Shaping a minibinder against a Vibrio cyclophilin-like domain

The target is a cyclophilin-like domain-containing protein from Vibrio, possibly a single domain of it. Its binding site combines several strands with neighbouring loops, and a helical minibinder of 93 residues lies against both.

Target sequence: MKIQFVFDDSTVTATLNDSPSARDFVAILPLTLELEDYASTEKIAYLPSTLTKEGAPTGVSSTAGDISYYAPWGNLVVFYKNFGYAAGLINLGKIDGDLSRFTSSGSMKVTIEVVE

Starting binder: MSEEKIDNMAKALAHYFKDELIEFFRNPGNEKVLKKLARETAELIKAAYERFGIPPEKLLRLFMKHVAKLLPDLATPKSSGKLYDEIVKFLNQ

A model of the two together, with the target as the first chain:
């Protein structure tokens, strides 16, 4: 399943896996969200609903480009640097290619939608 | 942080602990289950305070609201109060 992050000046595509959590995420798109920087490693956004953790492992390790859901707080995560293991972290997919649009400080508005 | 975002976070936390909550409410006398659940919940509430400034008492009350909505046939006032009190004990450590 292919999605896109639409910014005011560019569009970045991503590829989602076939997990129950990823299907739940697709089902609530399109979304307009505020991406906020955390720890200079990731951008986060708060989702309006919870995603299932059906079939998900207890946690995963993440690498730059991963798109994940942090189940304890219900937020979407886009990693632009490598990150270690966290319980409650569920991988949804990965950004296609260049991550530079996600590395700037501060918050940014984005619309996330399925690619037609 | 907006009230809607805090409420959604509390809802997510209730869903995250769903299986442990069911285990507790089916046997509220199991102190091992109670203490583990309460400690882990308190740890995440403290982390939300440290990261986002959300008052622990506010997030806890919203969490308990969503637990009641999630498990209406299992969560009784007495057992919910027991869980609430145990979480408060860990929050104060």
């Amino acid at each position: 399943m292919k999605i896109q992050f639409v910014f005011d000046d560019s569009t970045v595509t991503a590829t989602l896996n076939d997990s129950p959590s990823a299907r739940d995420f697709v089902a609530i798109l399109p979304l307009t969200l505020e991406l906020e920087d955390y720890a200079s490693t990731e951008k986060i956004a708060y989702l309006p609903s919870t995603l299932t953790k059906e079939g998900a492992p207890t946690g995963v390790s993440s690498t730059a480009g991963d798109i994940s859901y942090y189940a304890p707080w219900g937020n979407l995560v886009v990693f632009y640097k490598n990150f270690g293991y966290a319980a409650g972290l569920i991988n949804l997919g990965k950004i296609d290619g260049d991550l530079s649009r996600f590395t700037s400080s501060g918050s940014m508005k984005v619309t996330i939608e399925v690619v037609e | 942080m907006s009230e809607e975002k805090i409420d959604n976070m509390a809802k997510a936390l209730a869903h995250y602990f769903k299986d442990e909550l069911i285990e507790f409410f089916r046997n509220p006398g199991n102190e091992k289950v109670l203490k583990k659940l309460a400690r882990e919940t308190a740890e995440l509430i403290k982390a939300a305070y440290e990261r986002f400034g959300i008052p622990p008492e506010k997030l806890l009350r919203l969490f308990m609201k969503h637990v009641a909505k999630l498990l209406p046939d299992l969560a009784t006032p007495k057992s919910s109060g027991k869980l609430y009190d145990e979480i408060v004990k860990f929050l104060n450590q």

The target's strands contribute Tyr38, Glu42, Ile44 and Tyr46, while its loops supply Leu47 to Thr50, Lys53, Ala71 to Trp73, and Gly88. The binder meets them with its first two helices. All structures and binding outcomes here are computer predictions, with no measurement behind them. Each round alters the running best, initially the starting binder, and is compared with it.

Round 1 makes the substitutions K5R, K11A, A12Q and L13H in the first helix. Binder Lys5, Ala12 and Leu13 rest against target Tyr46, Trp73 and Pro72, respectively, and Lys11 grazes target Thr50. The predicted effect is strongly negative, and the model finds no reliable placement for the variant. Polar groups at positions 12 and 13 may suit the target's nonpolar rings poorly, although no single change can be blamed.

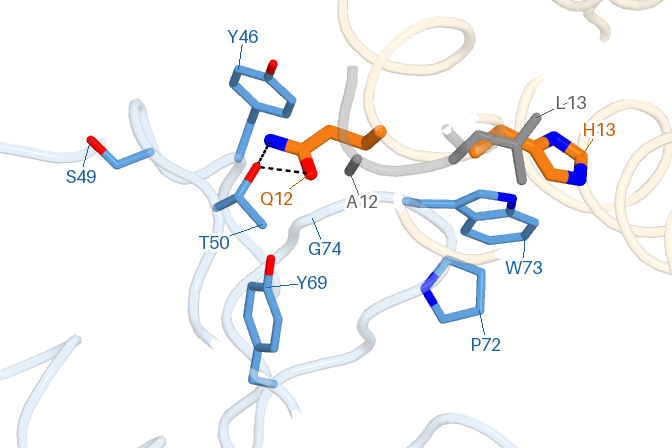
A12Q and L13H near target Pro72 and Trp73, with old side chains in gray, new ones in orange and target residues in blue. The close-ups each come from a single predicted structure, whose polar contacts are dashed; the discussion ignores those that don't recur across predictions.

Round 2 combines K11R, L13F, R51Q and F52M. Besides the two first-helix positions beside target Thr50 and Pro72, it alters binder Arg51, which touches target Tyr38 and Trp73, and Phe52, which covers target Ile44, Tyr46 and Trp73. The variant is expected to be a much weaker binder. Its position is uncertain, but removing two flat groups from beside the target's aromatic rings is a plausible cost.

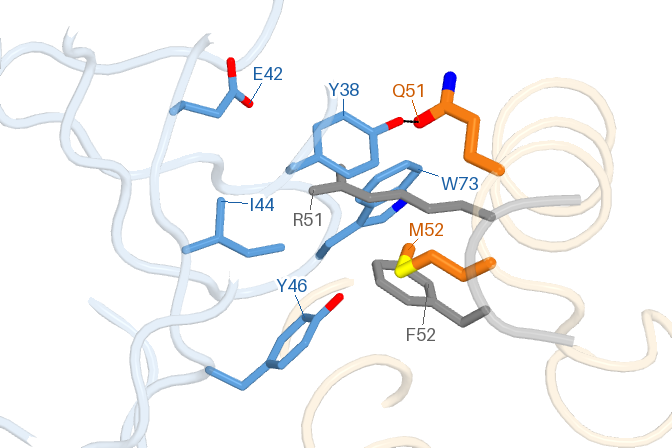
R51Q and F52M beside target Tyr38, Ile44, Tyr46 and Trp73.

Round 3 introduces K5G, N8F, L13G and F52D. Binder Asn8 only brushes target Leu47 and Pro48, whereas the other three together contact target Ile44, Tyr46, Pro72 and Trp73. The set is predicted to destabilize the complex greatly, and no clear binding mode emerges. The glycines may loosen the helix, and aspartate would bring a charge onto a hydrophobic patch.

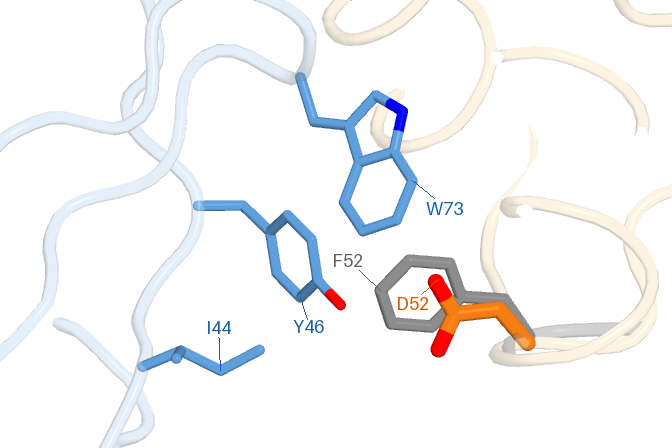
F52D, overlaid on the earlier structure, with target Ile44, Tyr46 and Trp73.

Round 4 tests Y16M alone. Binder Tyr16 shares a backbone hydrogen bond with target Lys53 and nestles against target Ala71, Pro72 and Gly88. By the model, the variant is far less likely to bind, and it cannot be placed with confidence. The tyrosine appears to be an anchor, its rigid ring bridging several loops in a way that flexible methionine may not reproduce.

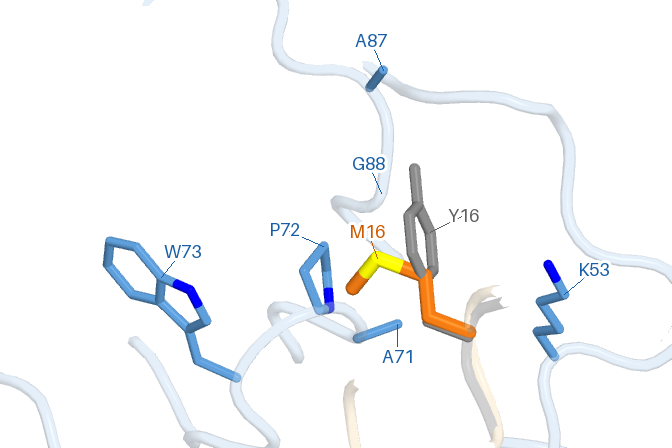
Y16M, overlaid on the earlier structure, among target Lys53, Ala71, Pro72 and Gly88.

Round 5 pairs K5Q with L13M, at the positions touching target Tyr46 and Pro72. The pair is predicted to stabilize the complex and enters the running best. Binder Gln5 keeps the contact with target Tyr46, while Met13 reaches target Trp73 and forms a hydrogen bond between its own backbone and that of target Pro72. An unbranched side chain may let the helix settle closer to the loop, though either substitution could be responsible.

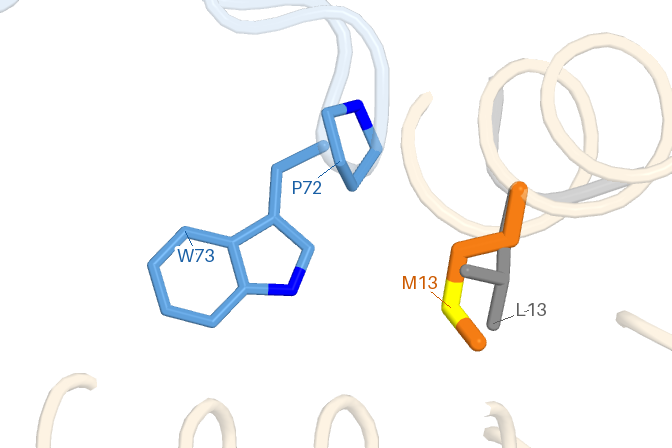
L13M beside target Pro72 and Trp73.

Round 6 applies Q5F, Y16W, R51L and F52W. Binder Gln5 touches target Tyr46, Tyr16 bridges the loops, and Arg51 and Phe52 both now meet target Ile44 and Trp73. The variant underperforms badly in silico, with no dependable bound structure. Three enlarged side chains may be more than this interface can accommodate.

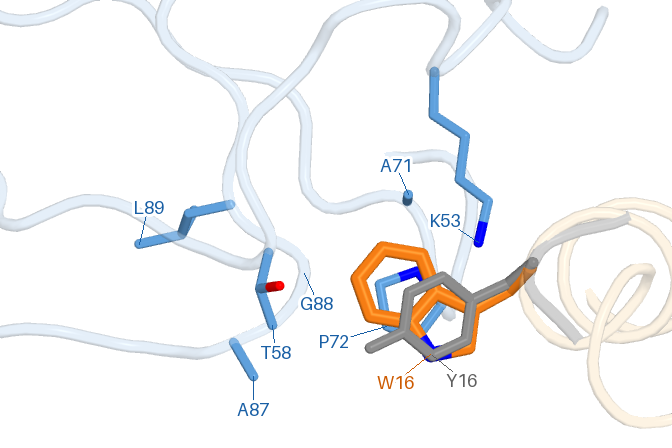
Y16W, overlaid on the earlier structure, near target Lys53, Ala71, Pro72 and Gly88.

Round 7 makes R61N in the third helix, where binder Arg61 has no lasting contact with the target. The predicted effect is essentially neutral, and the substitution is not kept. Asparagine makes no regular contact either, which probably explains the indifference.

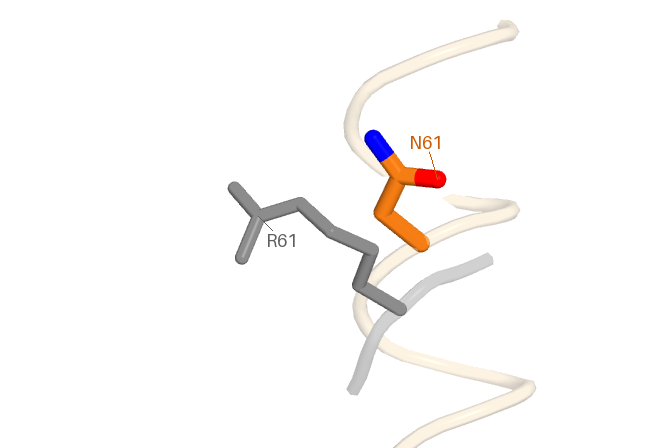
R61N, with no target residue close enough to be drawn.

Round 8 brings together A12L, H15F, Y16F and F52Y. Binder Ala12 and Phe52 flank target Trp73, His15 skims target Thr50 and Lys53, and Tyr16 holds its place among the loops. A much weaker binder is expected, and its orientation is unresolved. Leucine may crowd the target's tryptophan, but the hydroxyl removed at position 16 or added at 52 could also matter.

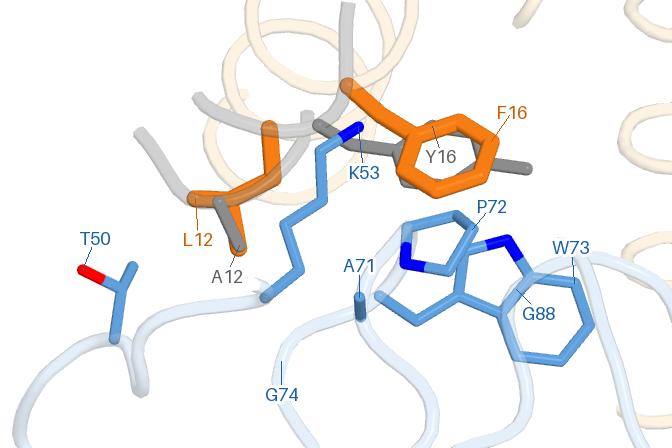
Y16F and A12L near target Lys53, Pro72 and Trp73.

Round 9 isolates R51M, replacing a binder arginine that lies against target Tyr38, Ile44 and Trp73. This is predicted to destabilize the complex severely. Methionine still touches both aromatic rings and loses only the isoleucine. So modest a change in packing suggests that arginine offers something more, perhaps its positive charge near target Glu42 and the electron-rich rings.

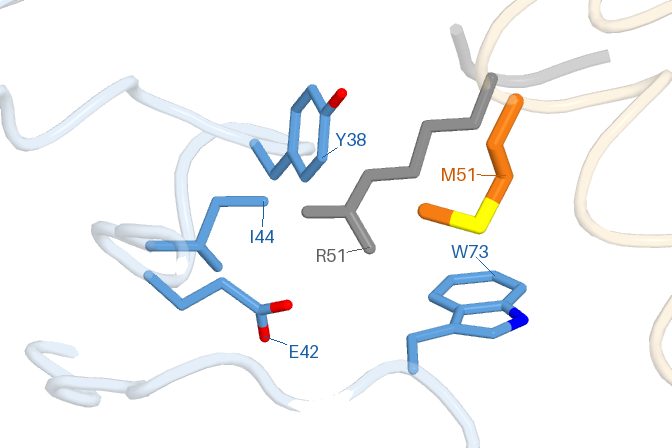
R51M among target Tyr38, Glu42, Ile44 and Trp73.

Round 10 places L44Y and A48Y in the second helix, where binder Leu44 meets target Pro72 and Ala48 meets target Trp73. The model makes binding far less likely and yields no convincing complex. Two tyrosines probably need more room than the target's loop leaves.

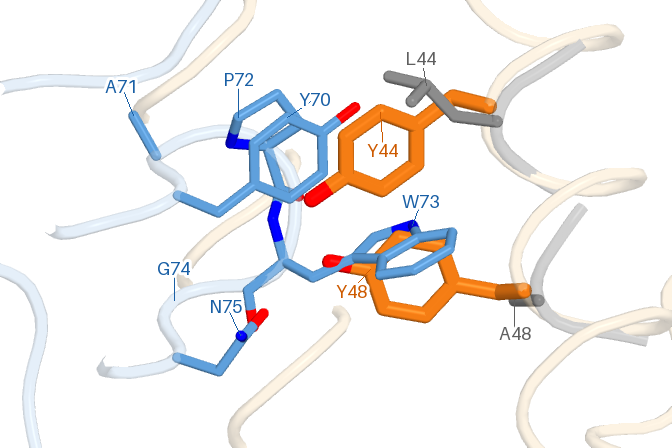
L44Y and A48Y, overlaid on the earlier structure, beside target Pro72 and Trp73.

Round 11 tries N8F with A47R. Binder Asn8 lightly touches target Leu47 and Pro48, and Ala47 sits against target Trp73. The predicted effect is negative, so the running best stands. Binder Phe8 spreads over target Ser49, Thr50 and Gly74, and Arg47 keeps the tryptophan contact while hydrogen bonding to target Tyr70. Elsewhere, binder Arg51 gains a hydrogen bond to target Tyr38, but Phe52 parts from target Tyr46. These changes, mostly gains, do not readily explain the decline.

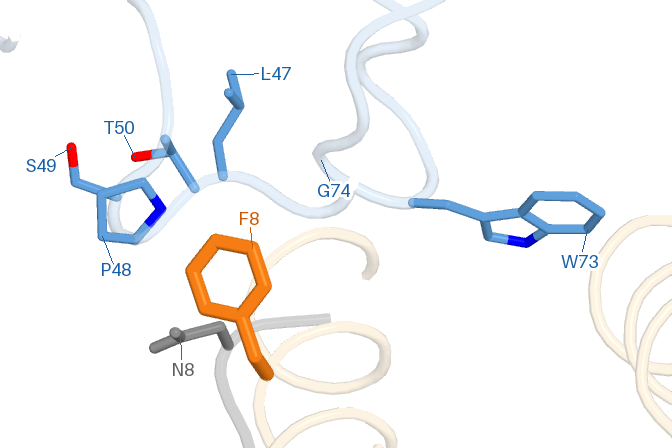
N8F beside target Leu47 to Thr50 and Gly74.

Round 12 consists of A12P, H15D, L44P and F52N. Binder His15 is at the rim by target Thr50, while the other three gather around target Pro72 and Trp73. In silico the variant underperforms by a wide margin and has no trustworthy placement. Proline lacks the backbone hydrogen that a helix needs, so both contact helices may be distorted.

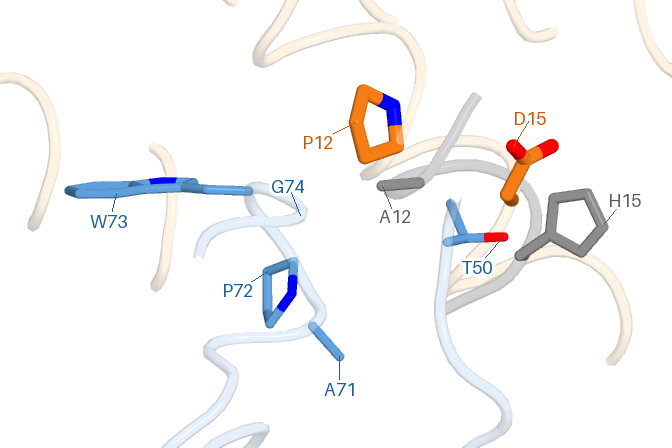
A12P and H15D near target Thr50, Pro72 and Trp73.

Round 13 joins A47R, at the alanine touching target Trp73, with T76N, in a binder loop that has no regular target contact. Predicted binding is about unchanged, and neither is retained. Binder Arg47 again touches the tryptophan and hydrogen bonds to target Tyr70, while Met13 slips off target Trp73. The gain and loss may cancel, or the new bond may be worth little in competition with water.

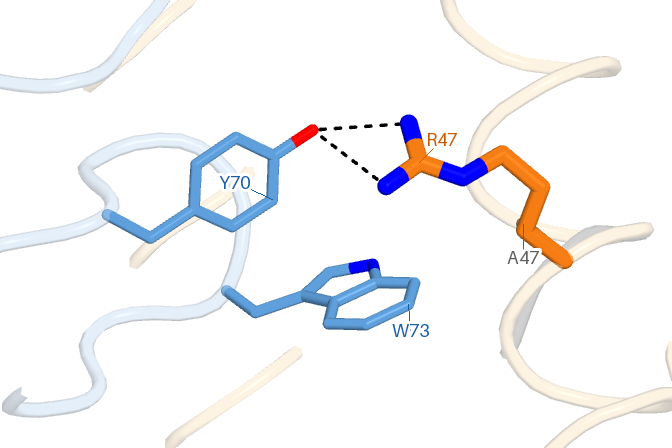
A47R with target Tyr70 and Trp73.

Round 14 combines N8F with N30D, Y49H and P77E. Of the four binder residues, only Asn8 reaches the target, faintly, at Leu47 and Pro48. The variant outperforms in silico, and all four substitutions pass into the running best. Binder Phe8 lies across target Pro48, Ser49, Thr50 and Gly74, while the other three remain off the interface. The ring plausibly covers surface that asparagine leaves bare. Yet N8F is also part of the unfavorable round 11, so its value may depend on its companions, or they may help indirectly.

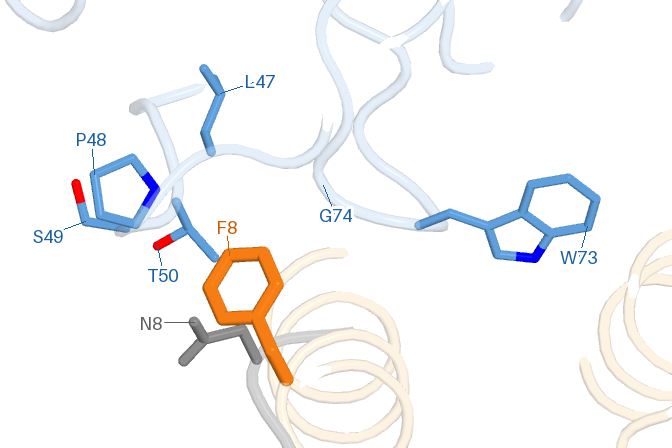
N8F with target Pro48, Ser49, Thr50 and Gly74.

Round 15 makes F8M, Y16V, A47M and A48W. Binder Phe8 and Tyr16 cover the target's loops, and both alanines adjoin target Trp73. The predicted effect is large and negative, with no well-defined complex. Removing two contact rings while adding bulk beside the tryptophan could leave gaps in one place and clashes in another.

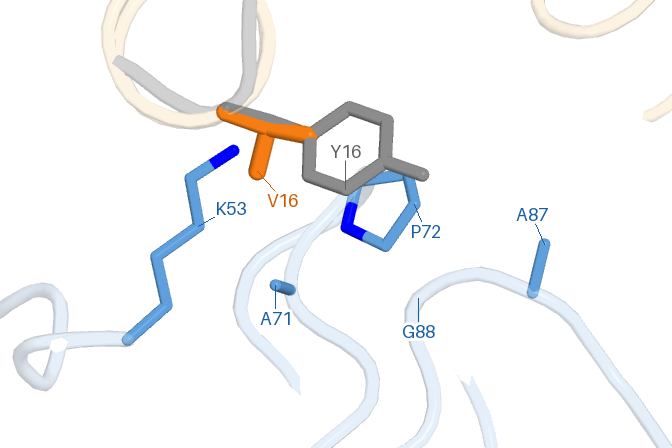
Y16V, overlaid on the earlier structure, among target Lys53, Ala71, Pro72 and Gly88.

Round 16 tests H15V alone, at a binder histidine that by now has no persistent target contact. The variant is expected to be a stronger binder and becomes the running best. Valine only grazes target Thr50, too little to account for the gain. A compact nonpolar group may simply sit more easily at this rim.

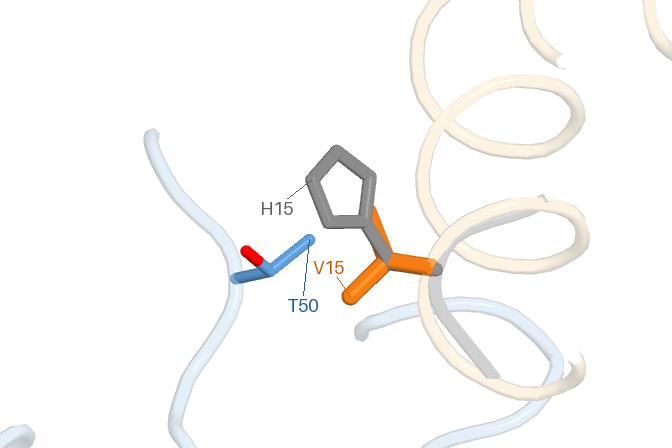
H15V beside target Thr50.

Round 17 introduces A12V, Y16W, A47G and R51P. Both binder alanines touch target Trp73, Tyr16 retains its bond with target Lys53, and Arg51 now forms a salt bridge with target Glu42 alongside its aromatic contacts. By the model, binding becomes far less likely, and the set is dropped. Binder Trp16 covers the loops without the hydrogen bond, Pro51 makes nonpolar contacts without the salt bridge, Val12 stays on target Trp73, and Gly47 scarcely reaches it. Binder Met13 loses its backbone bond, and Phe8 leaves target Leu47 and Gly74. New contacts, from binder Leu44 to target Tyr70 and Trp73 and from binder Glu50 to target Tyr38, apparently cannot repay the lost polar interactions and a probably weakened second helix.

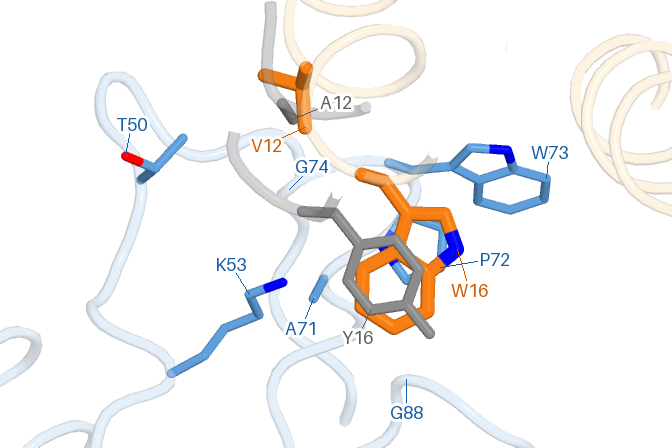
Y16W and A12V near target Lys53, Pro72, Trp73 and Gly88.

The best design overall is that of round 16, carrying K5Q, N8F, L13M, H15V, N30D, Y49H and P77E. It is predicted to be a much stronger binder than the starting design, and its interface is modelled with confidence.

Final binder: MSEEQIDFMAKAMAVYFKDELIEFFRNPGDEKVLKKLARETAELIKAAHERFGIPPEKLLRLFMKHVAKLLPDLATEKSSGKLYDEIVKFLNQ

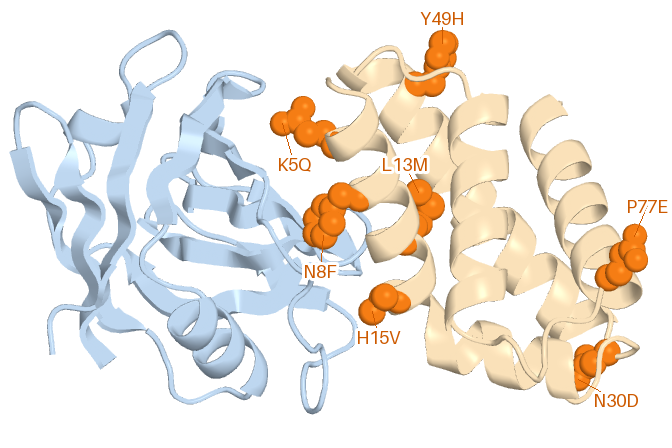
The whole final complex, with the target in pale blue, the binder in pale orange and side chains that differ from the start as orange spheres.

The predictions favor a binder that encloses target Pro72 and Trp73 between two helices. Small binder alanines at 12, 47 and 48 leave room for the tryptophan, while Met9, Met13, Leu44 and Phe52 complete a hydrophobic surround, with the backbone of Met13 bonded to the proline. The clearest preferences, each tested alone, are for binder Tyr16 among the loops by target Lys53 and binder Arg51 beside target Tyr38, Glu42 and Trp73. At the binder's edge, valine is favored over histidine at 15, while glutamine at 5, phenylalanine at 8 and methionine at 13 are supported only in combination. The predictions argue against replacing binder Tyr16 or Arg51 and, less conclusively because the changes come in groups, against bulky residues at 12 or 48, departures from phenylalanine at 52, and glycine or proline within the contact helices.